Our target was uS8 from Lactococcus lactis subsp. cremoris, an RNA-binding protein of the small ribosomal subunit. The site was a surface formed mostly of strands and loops, and the binder was a 124-residue nanobody.

The target sequence was: MVMTDPIADFLTRIRNGNMRKFDVVEAPASKIKRQIAEILKAEGYVKDVEYVEDNKQGVIRVFLKYGKNGEKVITNLKRISKPGLRVYVKSDDVPKVLNGLGTAIISTSTGVVTDKVARQTNVGGEVIAYIW

The starting nanobody was: EVQLVESGGGLVKPGGSLRLSCAASGFTISDHLMAWFRQAPGKEREFVSAIASGGRTGYADSVKGRFTISRDNAKNSLYLQMNSLRAEDTAVYYCAATDEDGEVKNGKPVFAYWGQGTLVTVSS

The two are predicted to dock like this:
């Protein structure tokens, strides 16, 4: 089960760590996970990310972010496109989540980007996840 | 068990201001995505504004710059400050919340809990 959707595993580790108010979560590294993690950092959903060499594929550390009263910065993190039920959008159909409050993570031919960047660069792709 | 109760609606002249409140019970609003929706007569319910657990906000284009969403976590209450009101803002305003699972349908969060609504009328 875990081995059939490594992206879902990564997102679940983040969601679970966030619910438990952990400072950091770890997951095995991969190119797409690194790209997702950088979006989370750039969009302000996580405090920081680190890549740690372990003589294999490496480890991604995600430093979780909380408000001054301990509120989760990530309210929810939802896997959209999955093995067996892929979800693609054309450039004209890139979703705008709650008028920009949330973020869609989209895998395009040029890399993994936010919905905002996808609209600005007029590209479509696979909708990986929604965050808000 | 879960309740959302709106208040603060009323009659106001164009250009005026009104502050809506939503008292929540049965859950902690700071753990949820909280939102305001509105429904004008003969129209579909539409998104107005939302605030996420971490404090990120979003606004419909028609209300940006005029409406401000906020919350008071200690009072477990959600607010909508409405300024520069126009006749087109006339509607029943609803407070809404996602559940803890945060379901998504058709690319949008599913709001599981709703209040009864409070009427705002903007008329000269």
């Amino acid at each position: 089960m875990v081995m059939t959707d490594p992206i879902a595993d990564f997102l679940t580790r983040i969601r679970n760590g966030n619910m438990r108010k952990f400072d950091v979560v770890e997951a095995p590294a991969s190119k797409i996970k690194r790209q997702i993690a950088e979006i989370l950092k750039a969009e302000g959903y996580v405090k920081d990310v680190e890549y740690v060499e372990d003589n294999k594929q490496g480890v991604i550390r995600v430093f979780l972010k909380y408000g001054k009263n301990g509120e989760k910065v990530i309210t929810n993190l939802k896997r959209i496109s999955k093995p067996g039920l892929r979800v693609y959008v054309k450039s004209d159909d890139v979703p705008k989540v709650l008028n920009g409050l949330g973020t869609a993570i989209i895998s395009t031919s040029t890399g993994v980007v936010t919905d905002k960047v996808a609209r600005q660069t007029n590209v479509g792709g696979e909708v990986i996840a929604y965050i808000w | 068990e879960v309740q959302l109760v709106e208040s603060g609606g009323g009659l106001v002249k164009p250009g005026g201001s009104l502050r809506l409140s939503c008292a929540a019970s049965g859950f902690t609003i700071s753990d949820h995505l909280m939102a305001w929706f509105r429904q004008a007569p003969g129209k579909e319910r539409e998104f107005v504004s939302a605030i996420a657990s971490g404090g990120r906000t979003g606004y419909a284009d028609s209300v940006k710059g005029r409406f401000t969403i906020s919350r008071d976590n200690a009072k477990n209450s959600l607010y909508l400050q409405m300024n520069s009101l126009r006749a087109e803002d006339t509607a029943v305003y609803y407070c809404a919340a996602t559940d803890e699972d945060g379901e998504v349908k058709n690319g949008k969060p599913v709001f599981a809990y709703w209040g009864q609504g409070t009427l705002v009328t903007v008329s000269s």

Every structure and binding outcome here was computed, not measured. Numbering runs sequentially along each chain rather than by an antibody scheme, and all substitutions were in the nanobody.

The first trial was Thr98Leu + Gly107Leu + Pro109Ile, all in CDR3. Thr98 had no stable contact, Gly107 grazed target Tyr130, and Pro109 rested on target Leu98 and Trp132. The predicted effect on binding, judged against the start, was an improvement, making this the current lead. The nanobody's Leu98 reached target Trp132, Ile109 added target Tyr130, and Leu107 met target Val87 and Tyr130, with a backbone hydrogen bond to the latter. Together they probably buried more nonpolar surface.

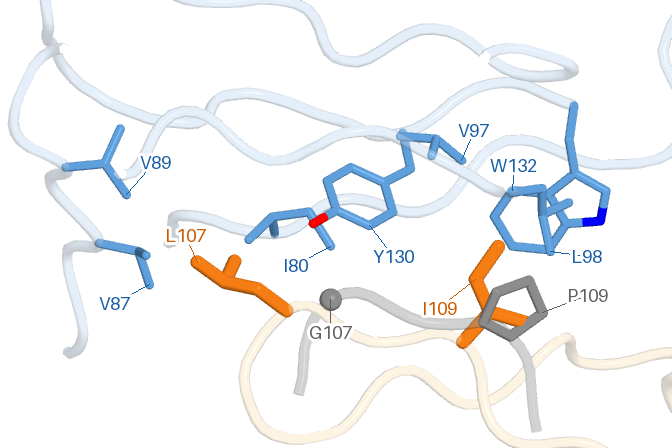
Pro109Ile and Gly107Leu near target Val87, Leu98, Tyr130 and Trp132, with old side chains gray, new ones orange and target residues blue. Here and below, any dashes link polar atoms that lie close in one sampled model; the text goes by what most predictions agree on, which may be fewer bonds.

Ala52Leu + Tyr59Leu changed CDR2, where the alanine brushed target Thr75 and Leu101, and the tyrosine target Asn99. The computed outcome was a wash, so the current lead stayed. Leu52 met target Leu101 and Leu59's backbone bonded to target Asn99, but lost hydrogen bonds from nanobody Ser53 may have offset this.

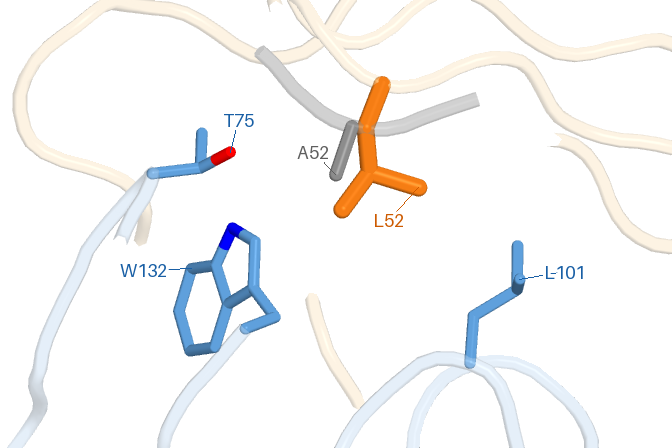
Ala52Leu beside target Thr75, Leu101 and Trp132.

Ile109Met replaced a residue lying against target Leu98, Tyr130 and Trp132. When it was introduced, predicted binding improved, and it was carried forward. Methionine kept the same partners, while nanobody Leu98 gained contact with target Leu98. A flexible, unbranched chain may fit this nonpolar patch more comfortably.

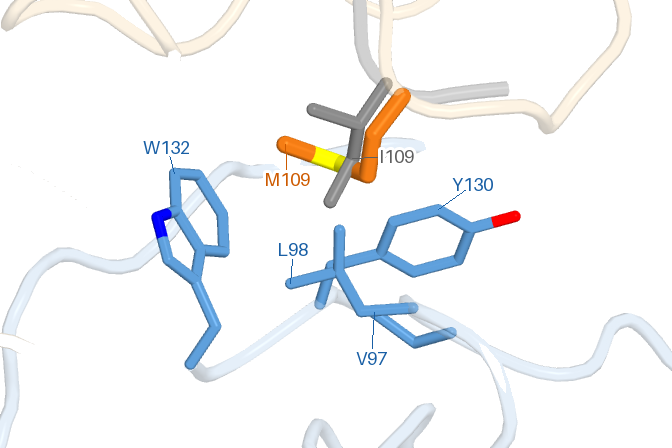
Ile109Met among target Val97, Leu98, Tyr130 and Trp132.

Next came Ser53Trp + Leu98Met + Gly102Gln. The serine had hydrogen-bonded to target Lys72 and Thr75, the leucine touched target Leu98 and Trp132, and the glycine's backbone bonded to target Lys78. Predicted affinity worsened. Gln102 reached target Asn76 and Trp132, but Trp53 lacked serine's side-chain bonds and Met98 only skimmed target Trp132. Either loss could have mattered.

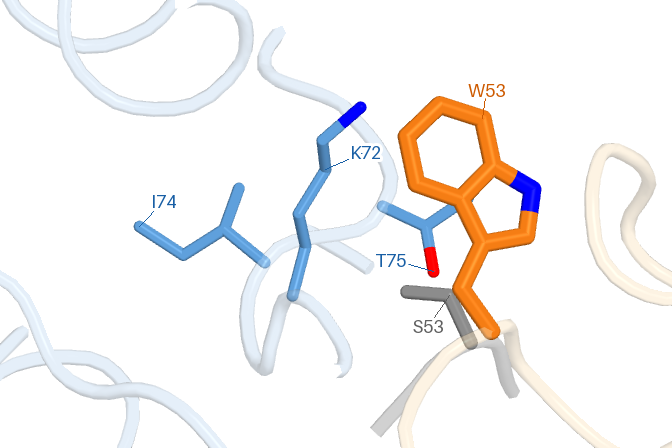
Ser53Trp beside target Lys72, Ile74 and Thr75.

Gly54Ser altered a CDR2 glycine that bonded, backbone to backbone, with target Lys72. Afterward, modelled affinity was probably lower. Serine kept that bond and touched target Val73, while nanobody Arg56 shifted from target Tyr45 toward Val73 and Leu101. Perhaps even a small side chain disturbed the loop.

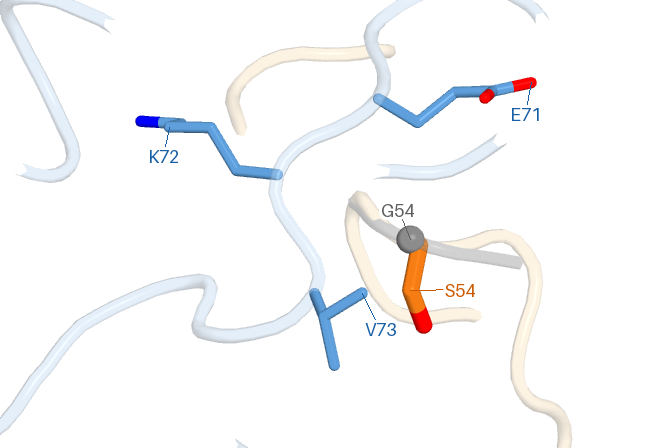
Gly54Ser beside target Glu71, Lys72 and Val73.

His32Arg + Ser53Asn + Val104Leu spanned all three CDRs. Histidine had grazed target Thr75, serine held target Lys72 and Thr75, and valine lay against target Lys78, Ile80 and Tyr130. This combination greatly impaired predicted binding. Arg32 found no lasting partner, Asn53 lost target Lys72, and Leu104 lost target Ile80, so the damage may have been shared.

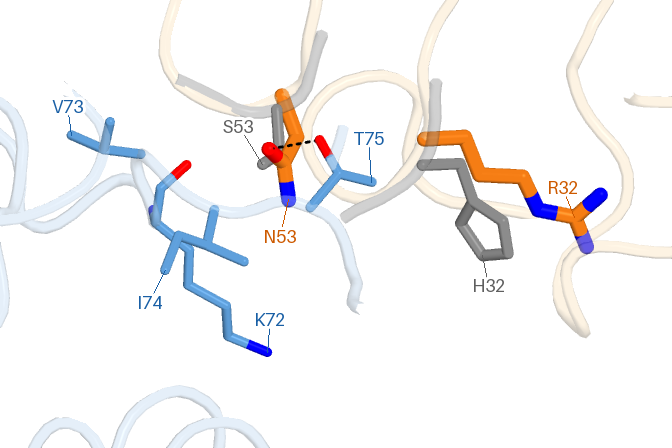
Ser53Asn and His32Arg with target Lys72 through Thr75.

Leu107Gly restored the original residue at a position whose only steady contact in the current lead was a backbone bond to target Tyr130. The predicted effect on binding was a reduction. That bond survived, but nanobody Val104 lost target Ile80. Leucine therefore seemed to contribute through its side chain, perhaps by supporting nearby packing or restraining the loop.

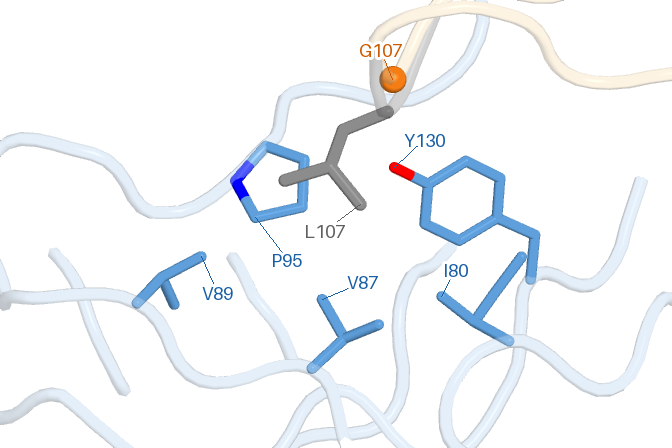
Leu107Gly near target Ile80, Val87 and Tyr130.

Leu33Trp + Ser53Asp replaced a CDR1 leucine touching target Leu98 and Trp132, and the serine bonded to target Lys72 and Thr75. The computed outcome was about even, and neither was kept. Trp33 added target Thr75 and Leu101, while Asp53 held only Thr75, and nanobody Gly54 lost its backbone bond. Broader packing may have balanced weaker anchoring.

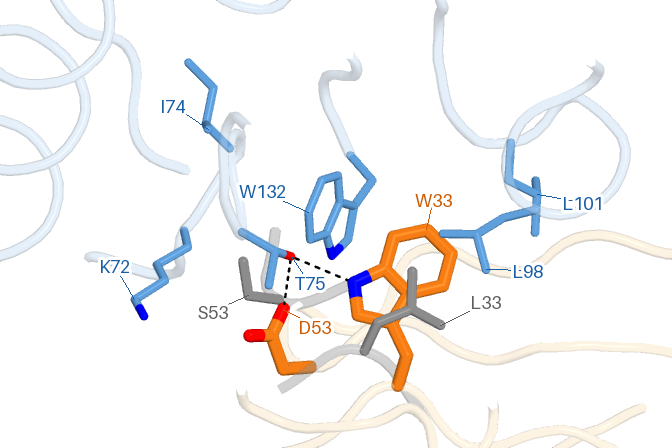
Leu33Trp and Ser53Asp near target Lys72, Thr75, Leu98, Leu101 and Trp132.

In Ala50Met + Leu98Phe + Glu100Asn, the alanine had brushed target Leu101, the leucine touched target Leu98 and Trp132, and the glutamate's backbone bonded to target Asn76. With these introduced, predicted binding declined sharply. Met50 reached target Leu98 and Leu101, Phe98 retained only target Trp132, and Asn100 kept the backbone bond. The contacts did not explain so large a fall.

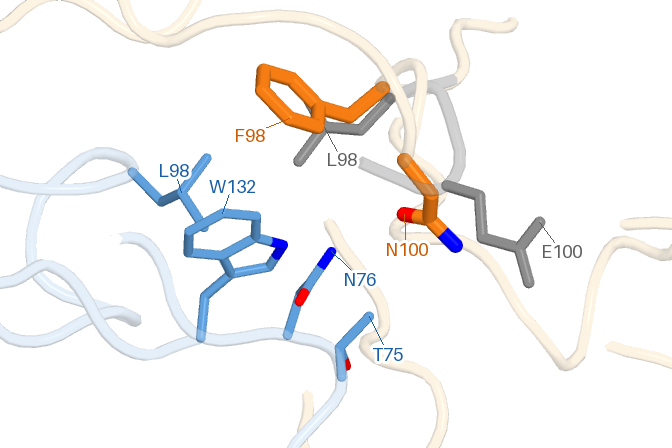
Leu98Phe and Glu100Asn near target Thr75, Asn76, Leu98 and Trp132.

Then came Ser53Asn + Leu107Gly + Met109Ile. Serine had bonded to target Lys72 and Thr75, leucine's backbone to target Tyr130, and methionine covered target Leu98, Tyr130 and Trp132. Expected affinity worsened greatly. Gly107 and Ile109 kept those partners, but Asn53 and neighboring Gly54 both lost their bonds to target Lys72. This plausibly compounded two reversions that were each less favorable alone.

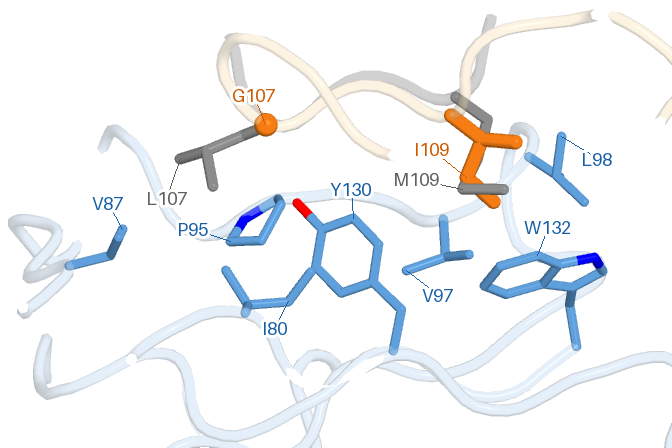
Met109Ile and Leu107Gly near target Val87, Leu98, Tyr130 and Trp132.

Gly54Glu put a charge where glycine had bonded to the backbone of target Lys72. After this substitution, computed affinity was lower. Glu54 lay against target Glu71 and Val73, but the backbone bond disappeared, as did some of nanobody Ser53's bonds. As with serine here, added bulk may have distorted the loop, and the nearby target acid could have added repulsion.

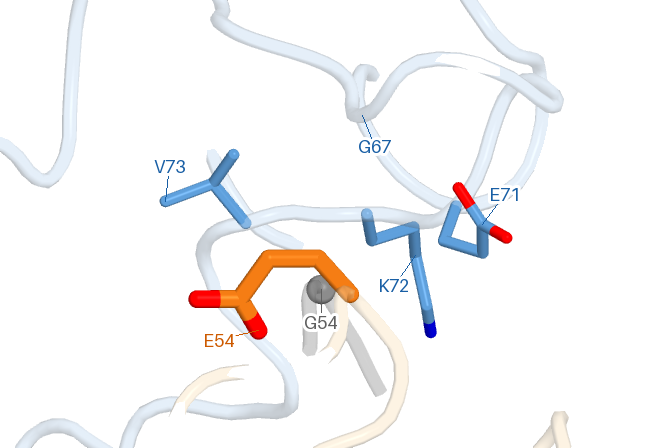
Gly54Glu beside target Glu71, Lys72 and Val73.

Ser53Tyr + Gly54Asn + Glu100Tyr replaced residues that together hydrogen-bonded to target Lys72, Thr75 and Asn76. It severely impaired predicted binding. The nanobody could not be placed reliably, so its new contacts could not be interpreted.

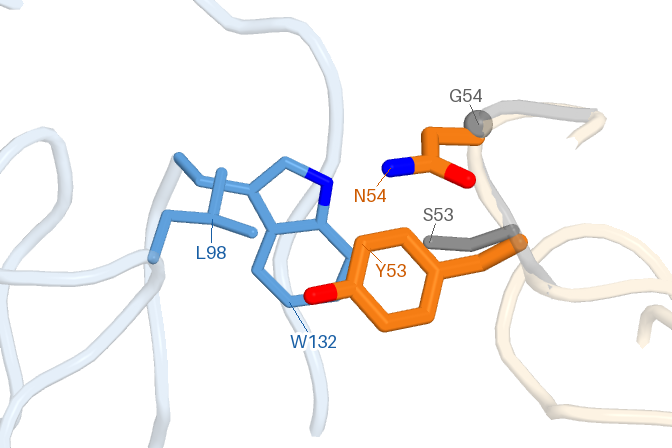
Ser53Tyr and Gly54Asn with target Leu98 and Trp132, the previous binder overlaid on the new pose.

His32Asn + Ala112Ser changed a CDR1 histidine that grazed target Thr75 and a CDR3 alanine with no stable contact. The predicted effect on binding was an improvement, and this became the current lead. Neither new residue gained a partner, but nanobody Leu33 and Arg56 reached target Leu101, and nanobody Leu107 reached target Val127. The benefit was possibly indirect, through loop positioning, and could not be assigned to either substitution.

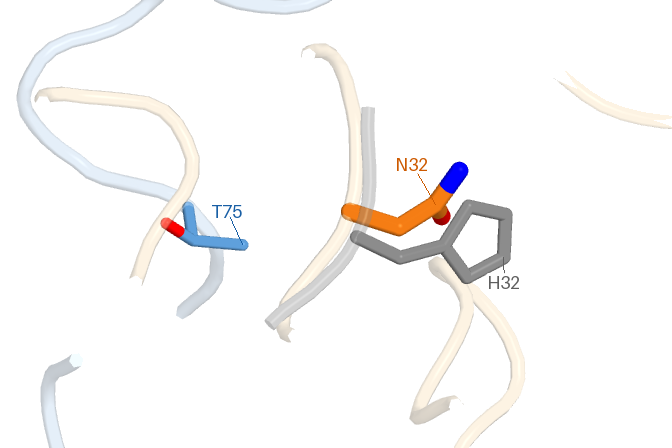
His32Asn near target Thr75.

In Asn32His + Leu107Gly + Met109Ile, asparagine had brushed target Thr75, leucine lay against target Val87, Val127 and Tyr130, and methionine against target Leu98, Tyr130 and Trp132. Compared with the current lead, the modelled outcome was a loss. His32 remained peripheral, Gly107 kept only its backbone bond, and Ile109 missed target Tyr130. Reduced cover around that ring was a likely cause.

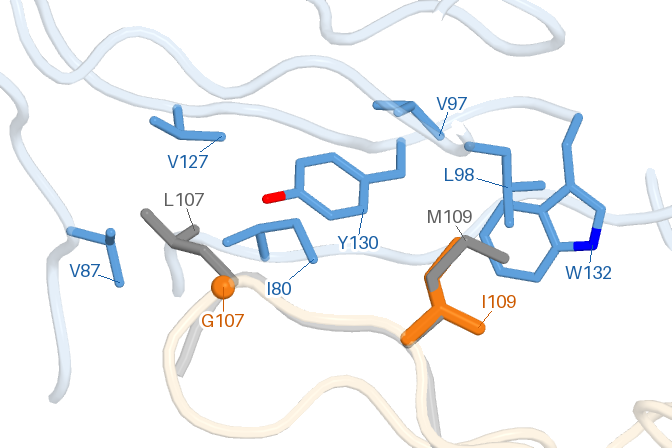
Met109Ile and Leu107Gly near target Val87, Val127, Tyr130 and Trp132.

Ile51Tyr + Tyr59Trp + Val104Asn changed two CDR2 residues lightly touching target Leu101 and Asn99, and the valine against target Lys78, Ile80 and Tyr130. With these in place, predicted binding declined steeply. Tyr51 had no steady partner, while Trp59 and Asn104 made only backbone bonds, to target Asn99 and Lys78 respectively. Losing valine's packing may have contributed, though nanobody Leu33 and Gly54 also lost contacts.

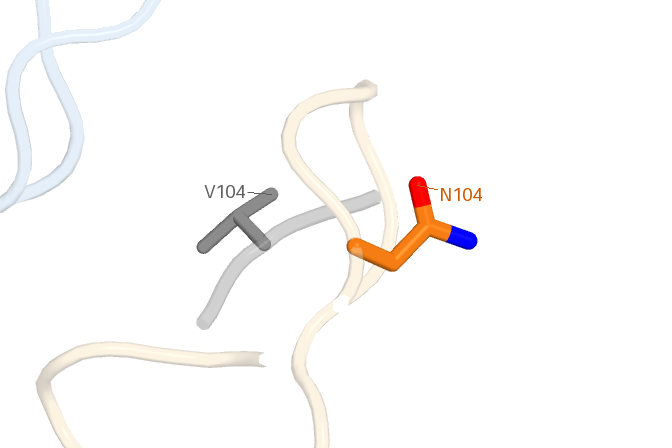
Val104Asn, with the previous binder overlaid on the new pose and no target residue near enough to draw.

Ser53Asp + Thr57Val replaced the serine bonded to target Lys72 and Thr75, and a CDR2 threonine skimming target Leu101. Predicted affinity worsened greatly. Val57 remained marginal, Asp53 held only target Thr75, nanobody Gly54 lost its backbone bond, and nanobody Leu33 left target Leu101 and Trp132. Aspartate may again have loosened CDR2, this time without Trp33 to compensate, although it was never tested alone.

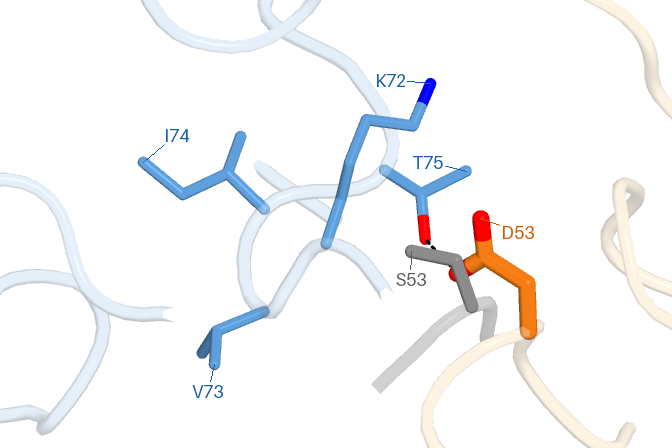
Ser53Asp beside target Lys72 through Thr75.

The best design thus came from the thirteenth trial. It carried His32Asn + Thr98Leu + Gly107Leu + Pro109Met + Ala112Ser and was predicted to bind far better than the start, with a confidently modelled interface.

Its sequence was: EVQLVESGGGLVKPGGSLRLSCAASGFTISDNLMAWFRQAPGKEREFVSAIASGGRTGYADSVKGRFTISRDNAKNSLYLQMNSLRAEDTAVYYCAALDEDGEVKNLKMVFSYWGQGTLVTVSS

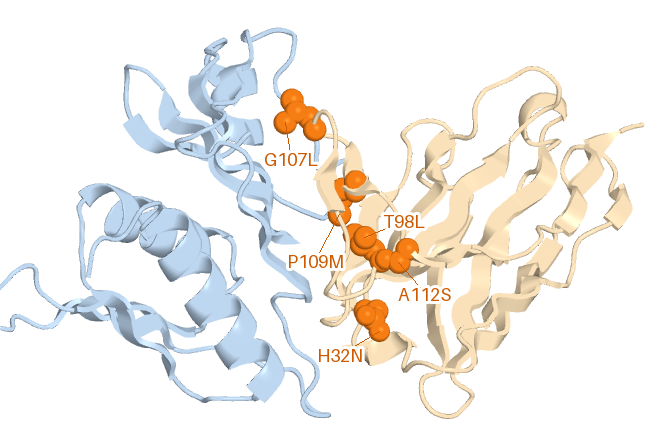
The final complex, with the target pale blue, the nanobody pale orange and side chains differing from the start as orange spheres.

So what did this target want? The predictions favored aliphatic CDR3 side chains over its nonpolar surface: Leu98 on target Trp132, Val104 on target Ile80 and Tyr130, Leu107 on target Val87, Val127 and Tyr130, and Met109 across target Leu98, Tyr130 and Trp132. Single substitutions supported leucine over glycine at 107 and methionine over isoleucine at 109. Nanobody Leu33, Phe47 and Phe111 completed the packing around target Leu98, and the small polar Asn32 and Ser112 were favored as a pair.

At the polar edge, the predictions favored a compact CDR2, with Ser53 and Gly54 bonding to the backbone of target Lys72 and the serine also holding target Thr75. The backbones of nanobody Glu100 and Gly102 engaged target Asn76 and Lys78. The results argued against adding a side chain at 54 and, less directly, against enlarging 53 or replacing Val104. New contacts that came at the expense of those CDR2 hydrogen bonds never brought a predicted gain.